Substitutions in a nanobody against a Halomonadaceae cysteine methyltransferase

Our target was a cysteine methyltransferase from Halomonadaceae: MRAQLREQVTTIIARIPSGRVTTYGRIAKMTEGATARSVGAVLRTLPAGHQLPWYRVVAAGGRLADHEGAVEQRQQLAAEGIMFDERGRIPSHYFWPD

The starting nanobody, numbered sequentially along its chain, was: EVQLVESGGGLVQPGGSLRLSCAASGFTFSKSLMSWVRQAPGKGLEWVAVILDDDEFIDYVDSVKGRFTISRDNAKKSLYLQMNSLRAEDTAVYYCARHPGDFGPFGIDHLVRGQGTLVTVSS

Predicted structure:
């Protein structure tokens, strides 16, 4: 019996270590049938007050969100020690899993 | 600019059915993540169902699984919620909601919603 996609996605997100990031596409590959878009849909429908490290999930190439949450995402990652490159992207050595 | 207009609410007895509709305008409906959310009297917003595409992603809060069905008609820019086997605890104002952006931490507190339609389930 396979776990529901939401449960698979949230379990993976909860395991991302502090100071590391992953992408919507990498999470999708760890699940049974998710896509980058459906991983994003799970994140956007999380209940109010959730404690998941949503900010550790970034777009392909280490790009941050292109919406109002980008400022908070950048601040949270910087507080965890992530150093952004000149284009504002996250270098590949921060990516989890190895 | 964005408009979401819900309809189809009413008074029904427990076990009954209702079909909610939402007419959308002012954005690219076919590419948008859409949800139904509800607010029971004196309570906060609760996410009920979400649809990205008919064949890509649909999900429900556990309390409505098997009873509610979300669907969309992209040609008519319409979102639907078929509610069967209604229970007293389903009493709420139901909102059609659009999730702005593609990714990020938006949760249900940040979504764009209409005025809502009242569903009352009472004997």
């Amino acid at each position: 019996m396979r776990a529901q996609l939401r449960e698979q996605v949230t379990t993976i997100i909860a395991r991302i270590p502090s100071g590391r990031v992953t992408t919507y596409g990498r999470i999708a590959k760890m699940t049974e049938g998710a896509t980058a878009r459906s991983v994003g849909a799970v994140l956007r429908t999380l209940p109010a007050g959730h404690q998941l490290p949503w900010y550790r999930v970034v777009a392909a190439g280490g790009r941050l969100a292109d919406h109002e949450g980008a400022v908070e995402q950048r601040q949270q990652l910087a507080a965890e020690g992530i150093m952004f490159d000149e284009r504002g992207r996250i270098p590949s050595h921060y990516f989890w899993p190895d | 600019e964005v408009q979401l207009v819900e309809s189809g609410g009413g008074l029904v007895q427990p076990g009954g059915s209702l079909r909610l509709s939402c007419a959308a305008s002012g954005f690219t409906f076919s590419k948008s993540l859409m949800s139904w959310v509800r607010q029971a009297p004196g309570k906060g917003l609760e996410w009920v169902a979400v649809i990205l595409d008919d064949d890509e992603f649909i999900d429900y809060v556990d309390s409505v699984k098997g009873r509610f069905t979300i669907s969309r008609d992209n040609a008519k820019k319409s979102l639907y919620l078929q509610m069967n086997s209604l229970r007293a605890e389903d009493t709420a104002v139901y909102y059609c909601a659009r999730h702005p952006g593609d990714f990020g931490p938006f949760g249900i507190d940040h979504l764009v919603r209409g005025q809502g339609t009242l569903v009352t389930v009472s004997s």

Every structure and every effect on binding described here was computed, and none was measured.

The first trial was F103→L, in the nanobody's CDR3, and under it predicted binding was essentially unaffected. The phenylalanine had rested on target Y24, whereas the leucine lay against target A36 and R37, and the hydrogen bonds around target R44 rearranged. The loop apparently had more than one comparable way to sit. The starting design remained the running best.

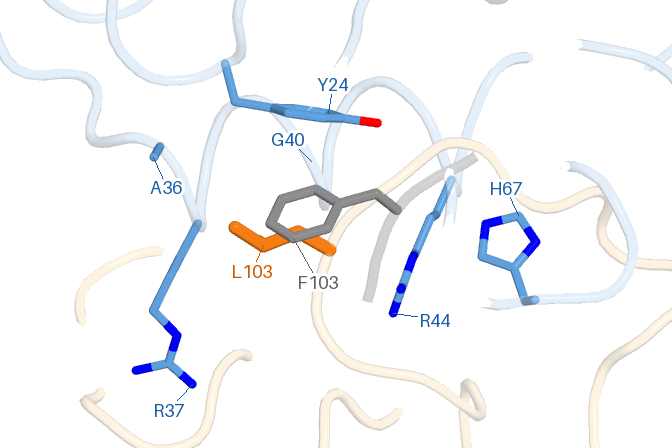
F103→L near target Y24, A36, R37 and R44, with the old side chain gray, the new one orange and the target's residues blue. The close-ups each come from a single predicted structure, whose polar contacts are dashed; only those that persist from model to model count as bonds in the text.

Computationally, the binder carrying F103→G and G104→P bound comparably to the running best. Without its ring, position 103 only grazed the target, but the proline met target W54 and made a backbone hydrogen bond to target H67. Those gains may have offset contacts lost with target R6 and R44. Neither substitution was kept.

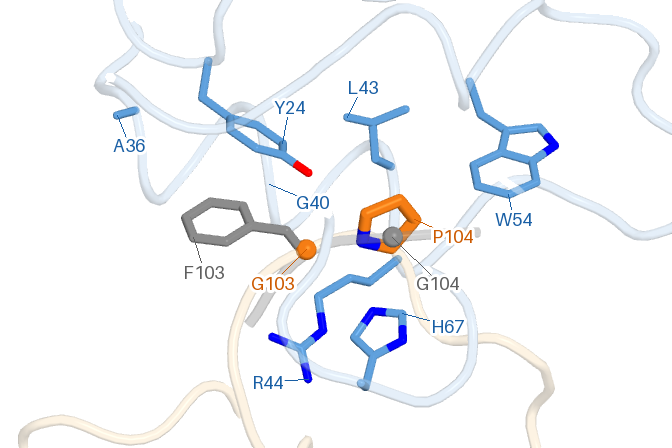
F103→G and G104→P beside target Y24, R44, W54 and H67.

After D59→I in CDR2 and G104→T in CDR3, predicted binding was reduced. Binder D59 had formed a salt bridge with target R6, which isoleucine cannot do, and threonine allows a loop fewer shapes than glycine. Either could have mattered, but the complex could not be modelled reliably enough to tell.

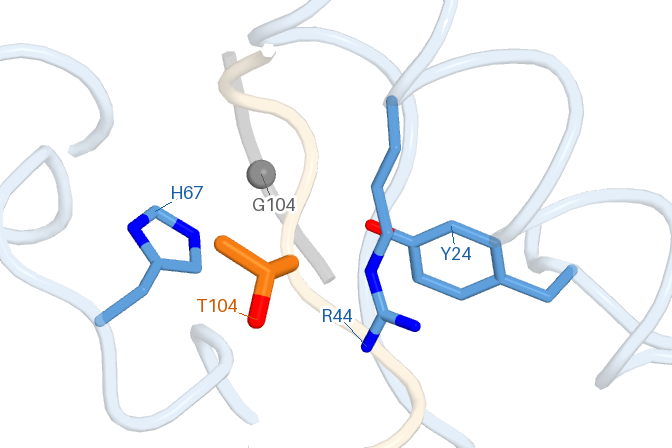
G104→T with target Y24, R44 and H67.

Next came D55→G and F57→Y, both in CDR2, a pair expected to come out ahead of the running best if tested. Position 55 had no consistent target contact before or after. The tyrosine kept the phenylalanine's packing against target S38 and A41 but lost V42, so the contacts did not explain the gain. Both substitutions were carried forward.

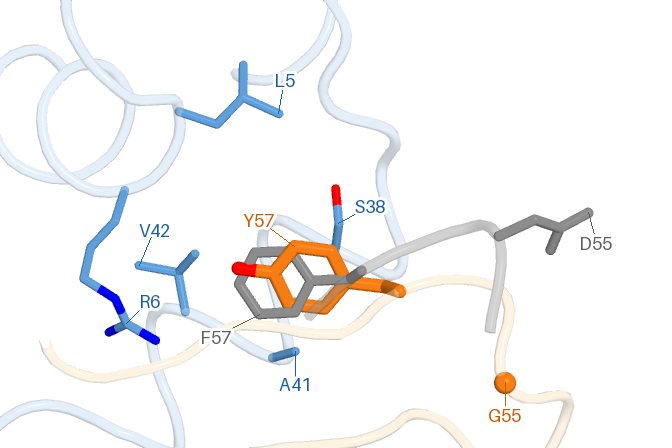
D55→G and F57→Y, shown with target S38, A41 and V42.

For Y57→F together with P100→L in CDR3, the computed verdict was beneficial. The restored phenylalanine lay across target L5, S38, A41 and V42, a largely nonpolar patch suited to a plain aromatic ring. The leucine only brushed target R44 and H67, but the backbone of binder D102 and F103 gained hydrogen bonds to target D66, perhaps because removing proline freed the loop. Neither substitution could take the credit alone, and this design became the running best.

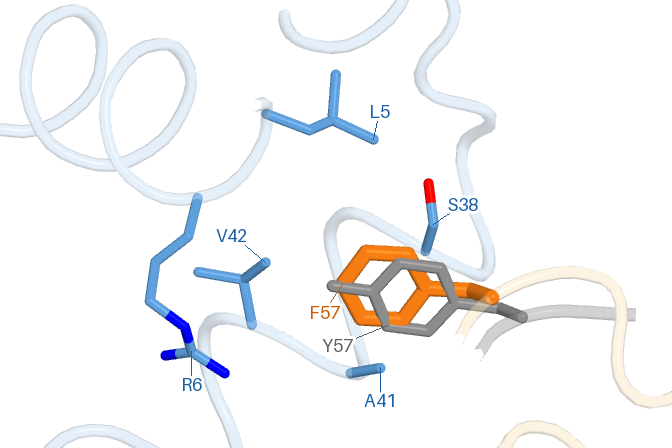
Y57→F beside target L5, S38, A41 and V42.

Under V50→N, in CDR2, binding was predicted to be worse. Both side chains sat against target T45, and binder D102 even gained a salt bridge to target R37. The likely cost was burying a polar amide where valine had made a simple nonpolar contact, and valine stayed.

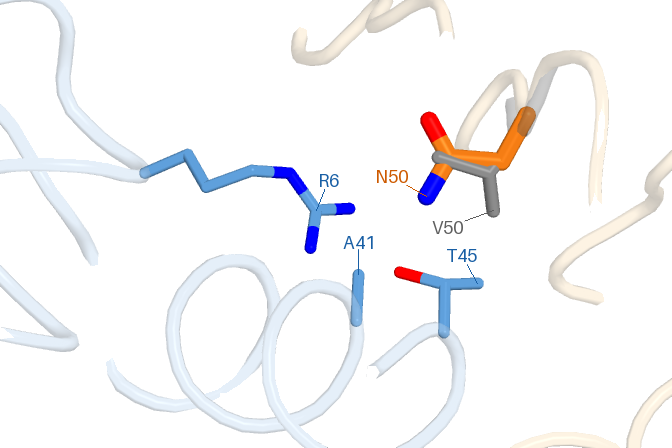
V50→N with target R6, A41 and T45.

The binder carrying F103→D and I108→M, both in CDR3, bound far less favorably than the running best in the calculations. Binder F103 had leaned on target A59 and D66 and hydrogen-bonded to D66 through its backbone. The aspartate held no lasting contact, and position 108 was marginal either way. Bringing another negative charge toward target D66 was a plausible cause, though the substitutions were not separated.

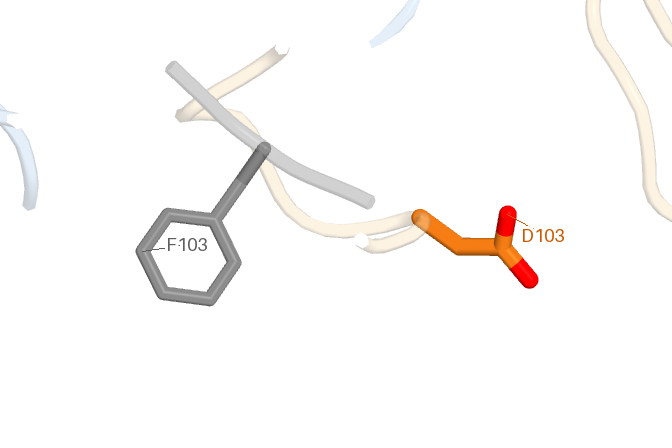
F103→D, with the old binder laid onto the new pose and no target residue near enough to draw.

After L100→M and G104→W, modelled binding declined. Position 100 stayed at the fringe of the interface. Binder G104 had made a backbone hydrogen bond to target Y24, while the tryptophan instead spread over target R44, H67, E68 and G69, and neighboring backbone bonds to target D66 disappeared. The added surface seemingly did not repay the disturbance to the loop.

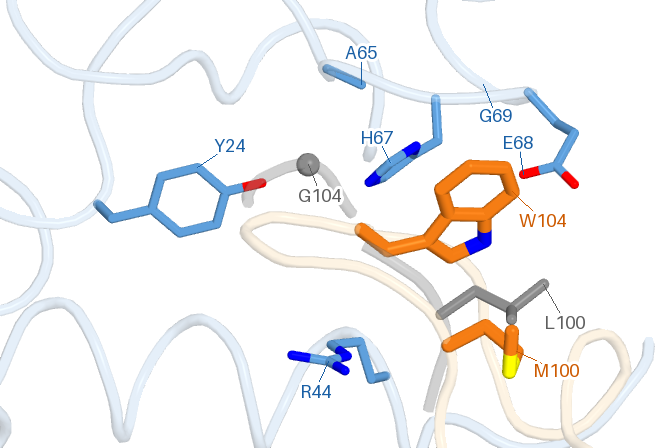
L100→M and G104→W among target Y24, R44, H67, E68 and G69.

If tested, F106→Q with I108→Y would be expected to finish level with the running best. The glutamine lay against target H67 just as the phenylalanine had, suggesting that this CDR3 contact did not require a ring. The tyrosine added a hydrogen bond to the backbone of target L46, while binder K65 lost one to target Q4. The pair was set aside.

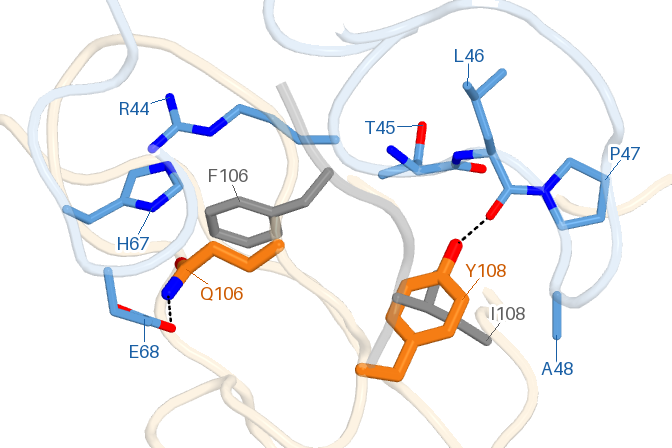
F106→Q and I108→Y near target R44, L46 and H67.

On D54→W in CDR2 and D102→N in CDR3, the computed verdict was inconsequential. Binder D54 gave up a salt bridge to target R37, and the tryptophan found no stable partner. The asparagine kept the backbone hydrogen bond to target D66 while removing a negative charge beside it. A loss and a relief may have cancelled, and the running best stood.

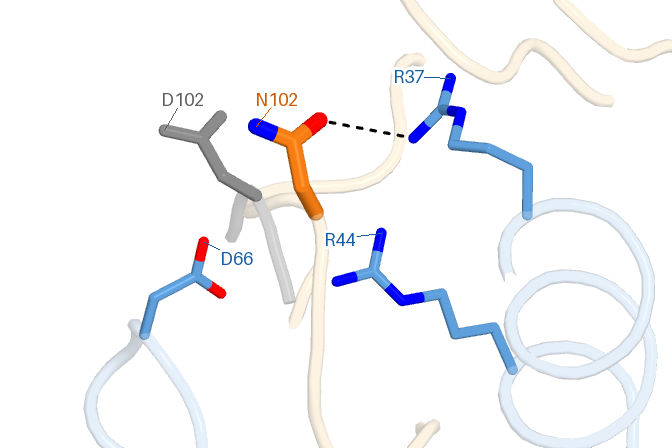
D102→N with target R37, R44 and D66.

Under L33→E, in CDR1, predicted binding was worse. The glutamate retained the leucine's contacts with target A41 and R44 and added a salt bridge to R44. Elsewhere, though, contacts with target Q4, V42 and D66 were lost. The new charge pair probably did not pay for stripping water from a carboxylate and unsettling the surrounding fit.

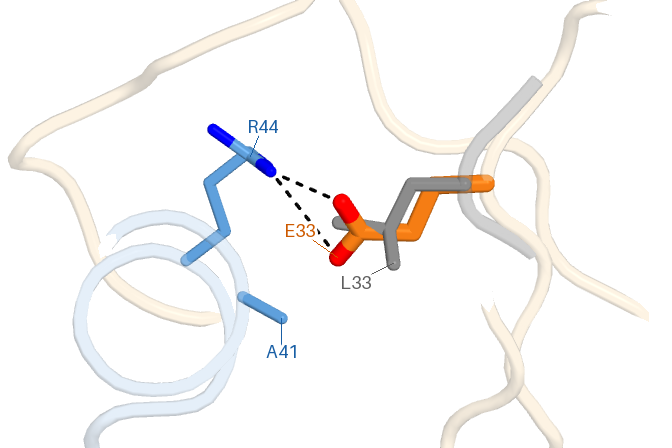
L33→E beside target A41 and R44.

Computationally, the binder carrying G104→P alone bound less well than the running best. Proline nestled against target Y24, L43 and R44, but the glycine's backbone hydrogen bond to Y24 went, as did neighboring contacts with target A59 and D66. Proline restricts the backbone and has no amide hydrogen to donate. Since it had been tolerated alongside F103→G, its cost seemed to depend on the rest of the loop.

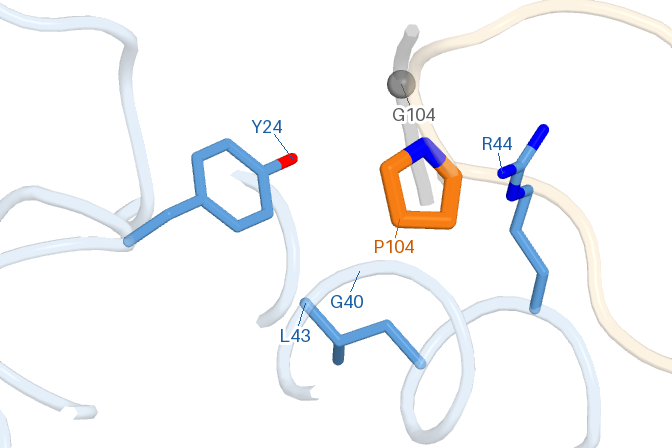
G104→P near target Y24, L43 and R44, with the old binder laid onto the new pose.

After L52→Y in CDR2 and G104→W, predicted binding fell sharply. Binder L52 had fitted against target R37 and S38, and binder G104 had bonded to target Y24. No trustworthy arrangement emerged for the variant, so crowding by two larger side chains was only a guess.

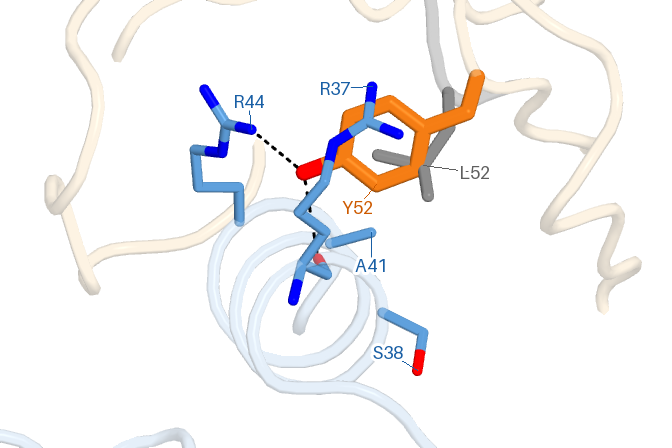
L52→Y with target R37, S38, A41 and R44.

The CDR3 pair F103→Y and H110→R was predicted to come out even with the running best. The tyrosine exchanged target A59 and D66 for packing against target Y24 and a backbone hydrogen bond to target R44. The arginine turned a glancing contact with target E68 into a salt bridge. Once again a new charge pair came without a net gain, and neither substitution was retained.

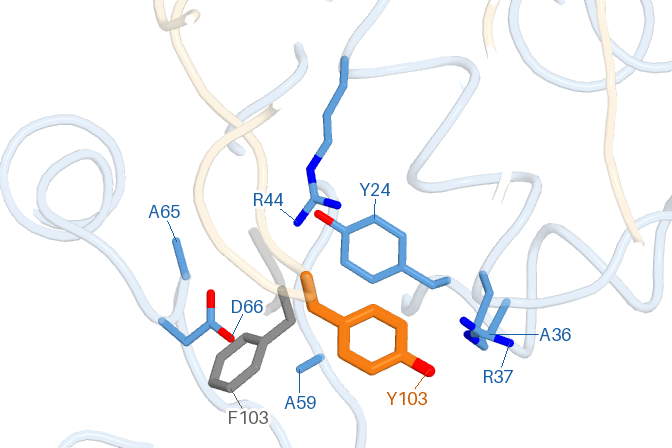
F103→Y among target Y24, R44, A59 and D66.

For G104→N with I108→L, the modelled verdict was detrimental. Position 108 remained peripheral. The asparagine reached target H67, but backbone hydrogen bonds to target Y24 and D66 were lost. This echoed the tryptophan and the lone proline at 104, hinting that this loop conformation relied on glycine.

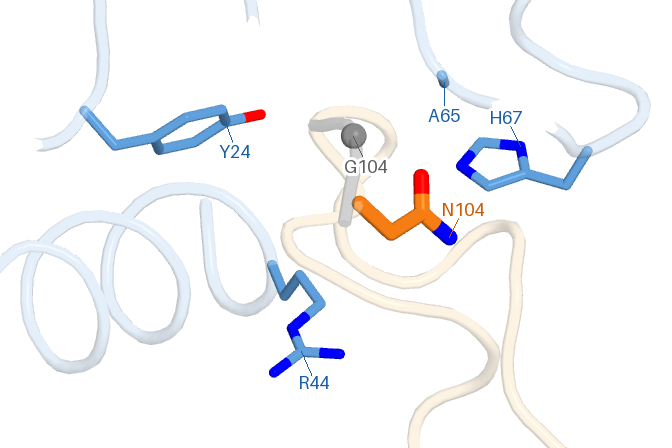
G104→N near target Y24, R44 and H67.

Under V50→Y, binding was predicted to be far worse. Valine had sat against target T45, and with tyrosine the binder could not be placed with any confidence. Taken with the asparagine result, this suggested a site suited to something both small and nonpolar.

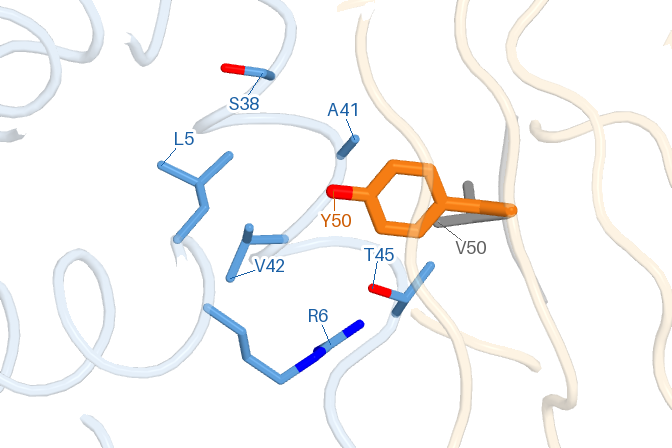
V50→Y with target R6, A41, V42 and T45.

Computationally, the binder carrying F106→P bound far more favorably than the running best. The phenylalanine had rested on target H67, but now the binder shifted and the proline tucked against target L46, H50 and W54. Binder L100 gained contact with target E68, binder F103 reached target A36, and binder D102 left the like-charged target D66 for a salt bridge with target R37. Proline's compact ring suits aromatic neighbors, and its stiffness may have set the whole loop in a better shape. The substitution was kept.

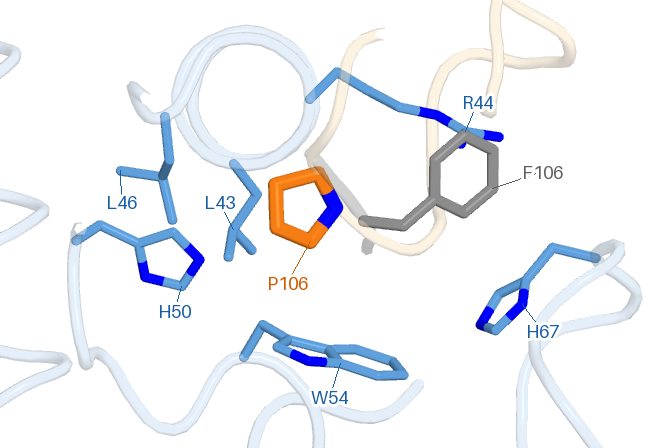
F106→P beside target L46, H50, W54 and H67.

That design was the best overall, carrying D55→G, P100→L and F106→P, and was predicted to bind far better than the start: EVQLVESGGGLVQPGGSLRLSCAASGFTFSKSLMSWVRQAPGKGLEWVAVILDDGEFIDYVDSVKGRFTISRDNAKKSLYLQMNSLRAEDTAVYYCARHLGDFGPPGIDHLVRGQGTLVTVSS

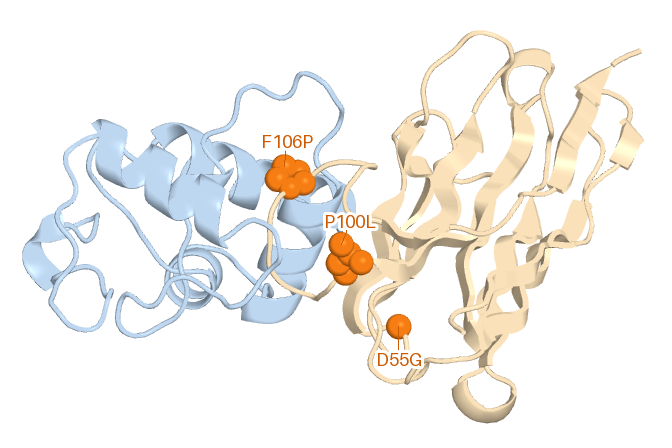
The whole final complex, with the target pale blue, the binder pale orange and the side chains that differ from the start as orange spheres.

So what did this target want from a binder? The predictions favored nonpolar side chains along the target helix from R37 to T45: leucines at binder positions 33 and 52, a small valine at 50, and aromatic rings at 57 and framework position 47. Around them, binder D53, E56 and D102 paired with target R37, and binder D59 with target R6.

In CDR3, they favored proline at 106 against target L46, H50 and W54, glycine at 104 bonded to target Y24, and a backbone able to hydrogen-bond to target R44. Binder position 103 was more forgiving, accepting phenylalanine, leucine or tyrosine. The predictions argued against a polar or bulky residue at binder position 50, against glutamate at 33 and, in most settings, against replacing the glycine at 104. Aspartate at 103, tyrosine at 52 and isoleucine at 59 also looked worth avoiding, though each was seen only alongside another substitution.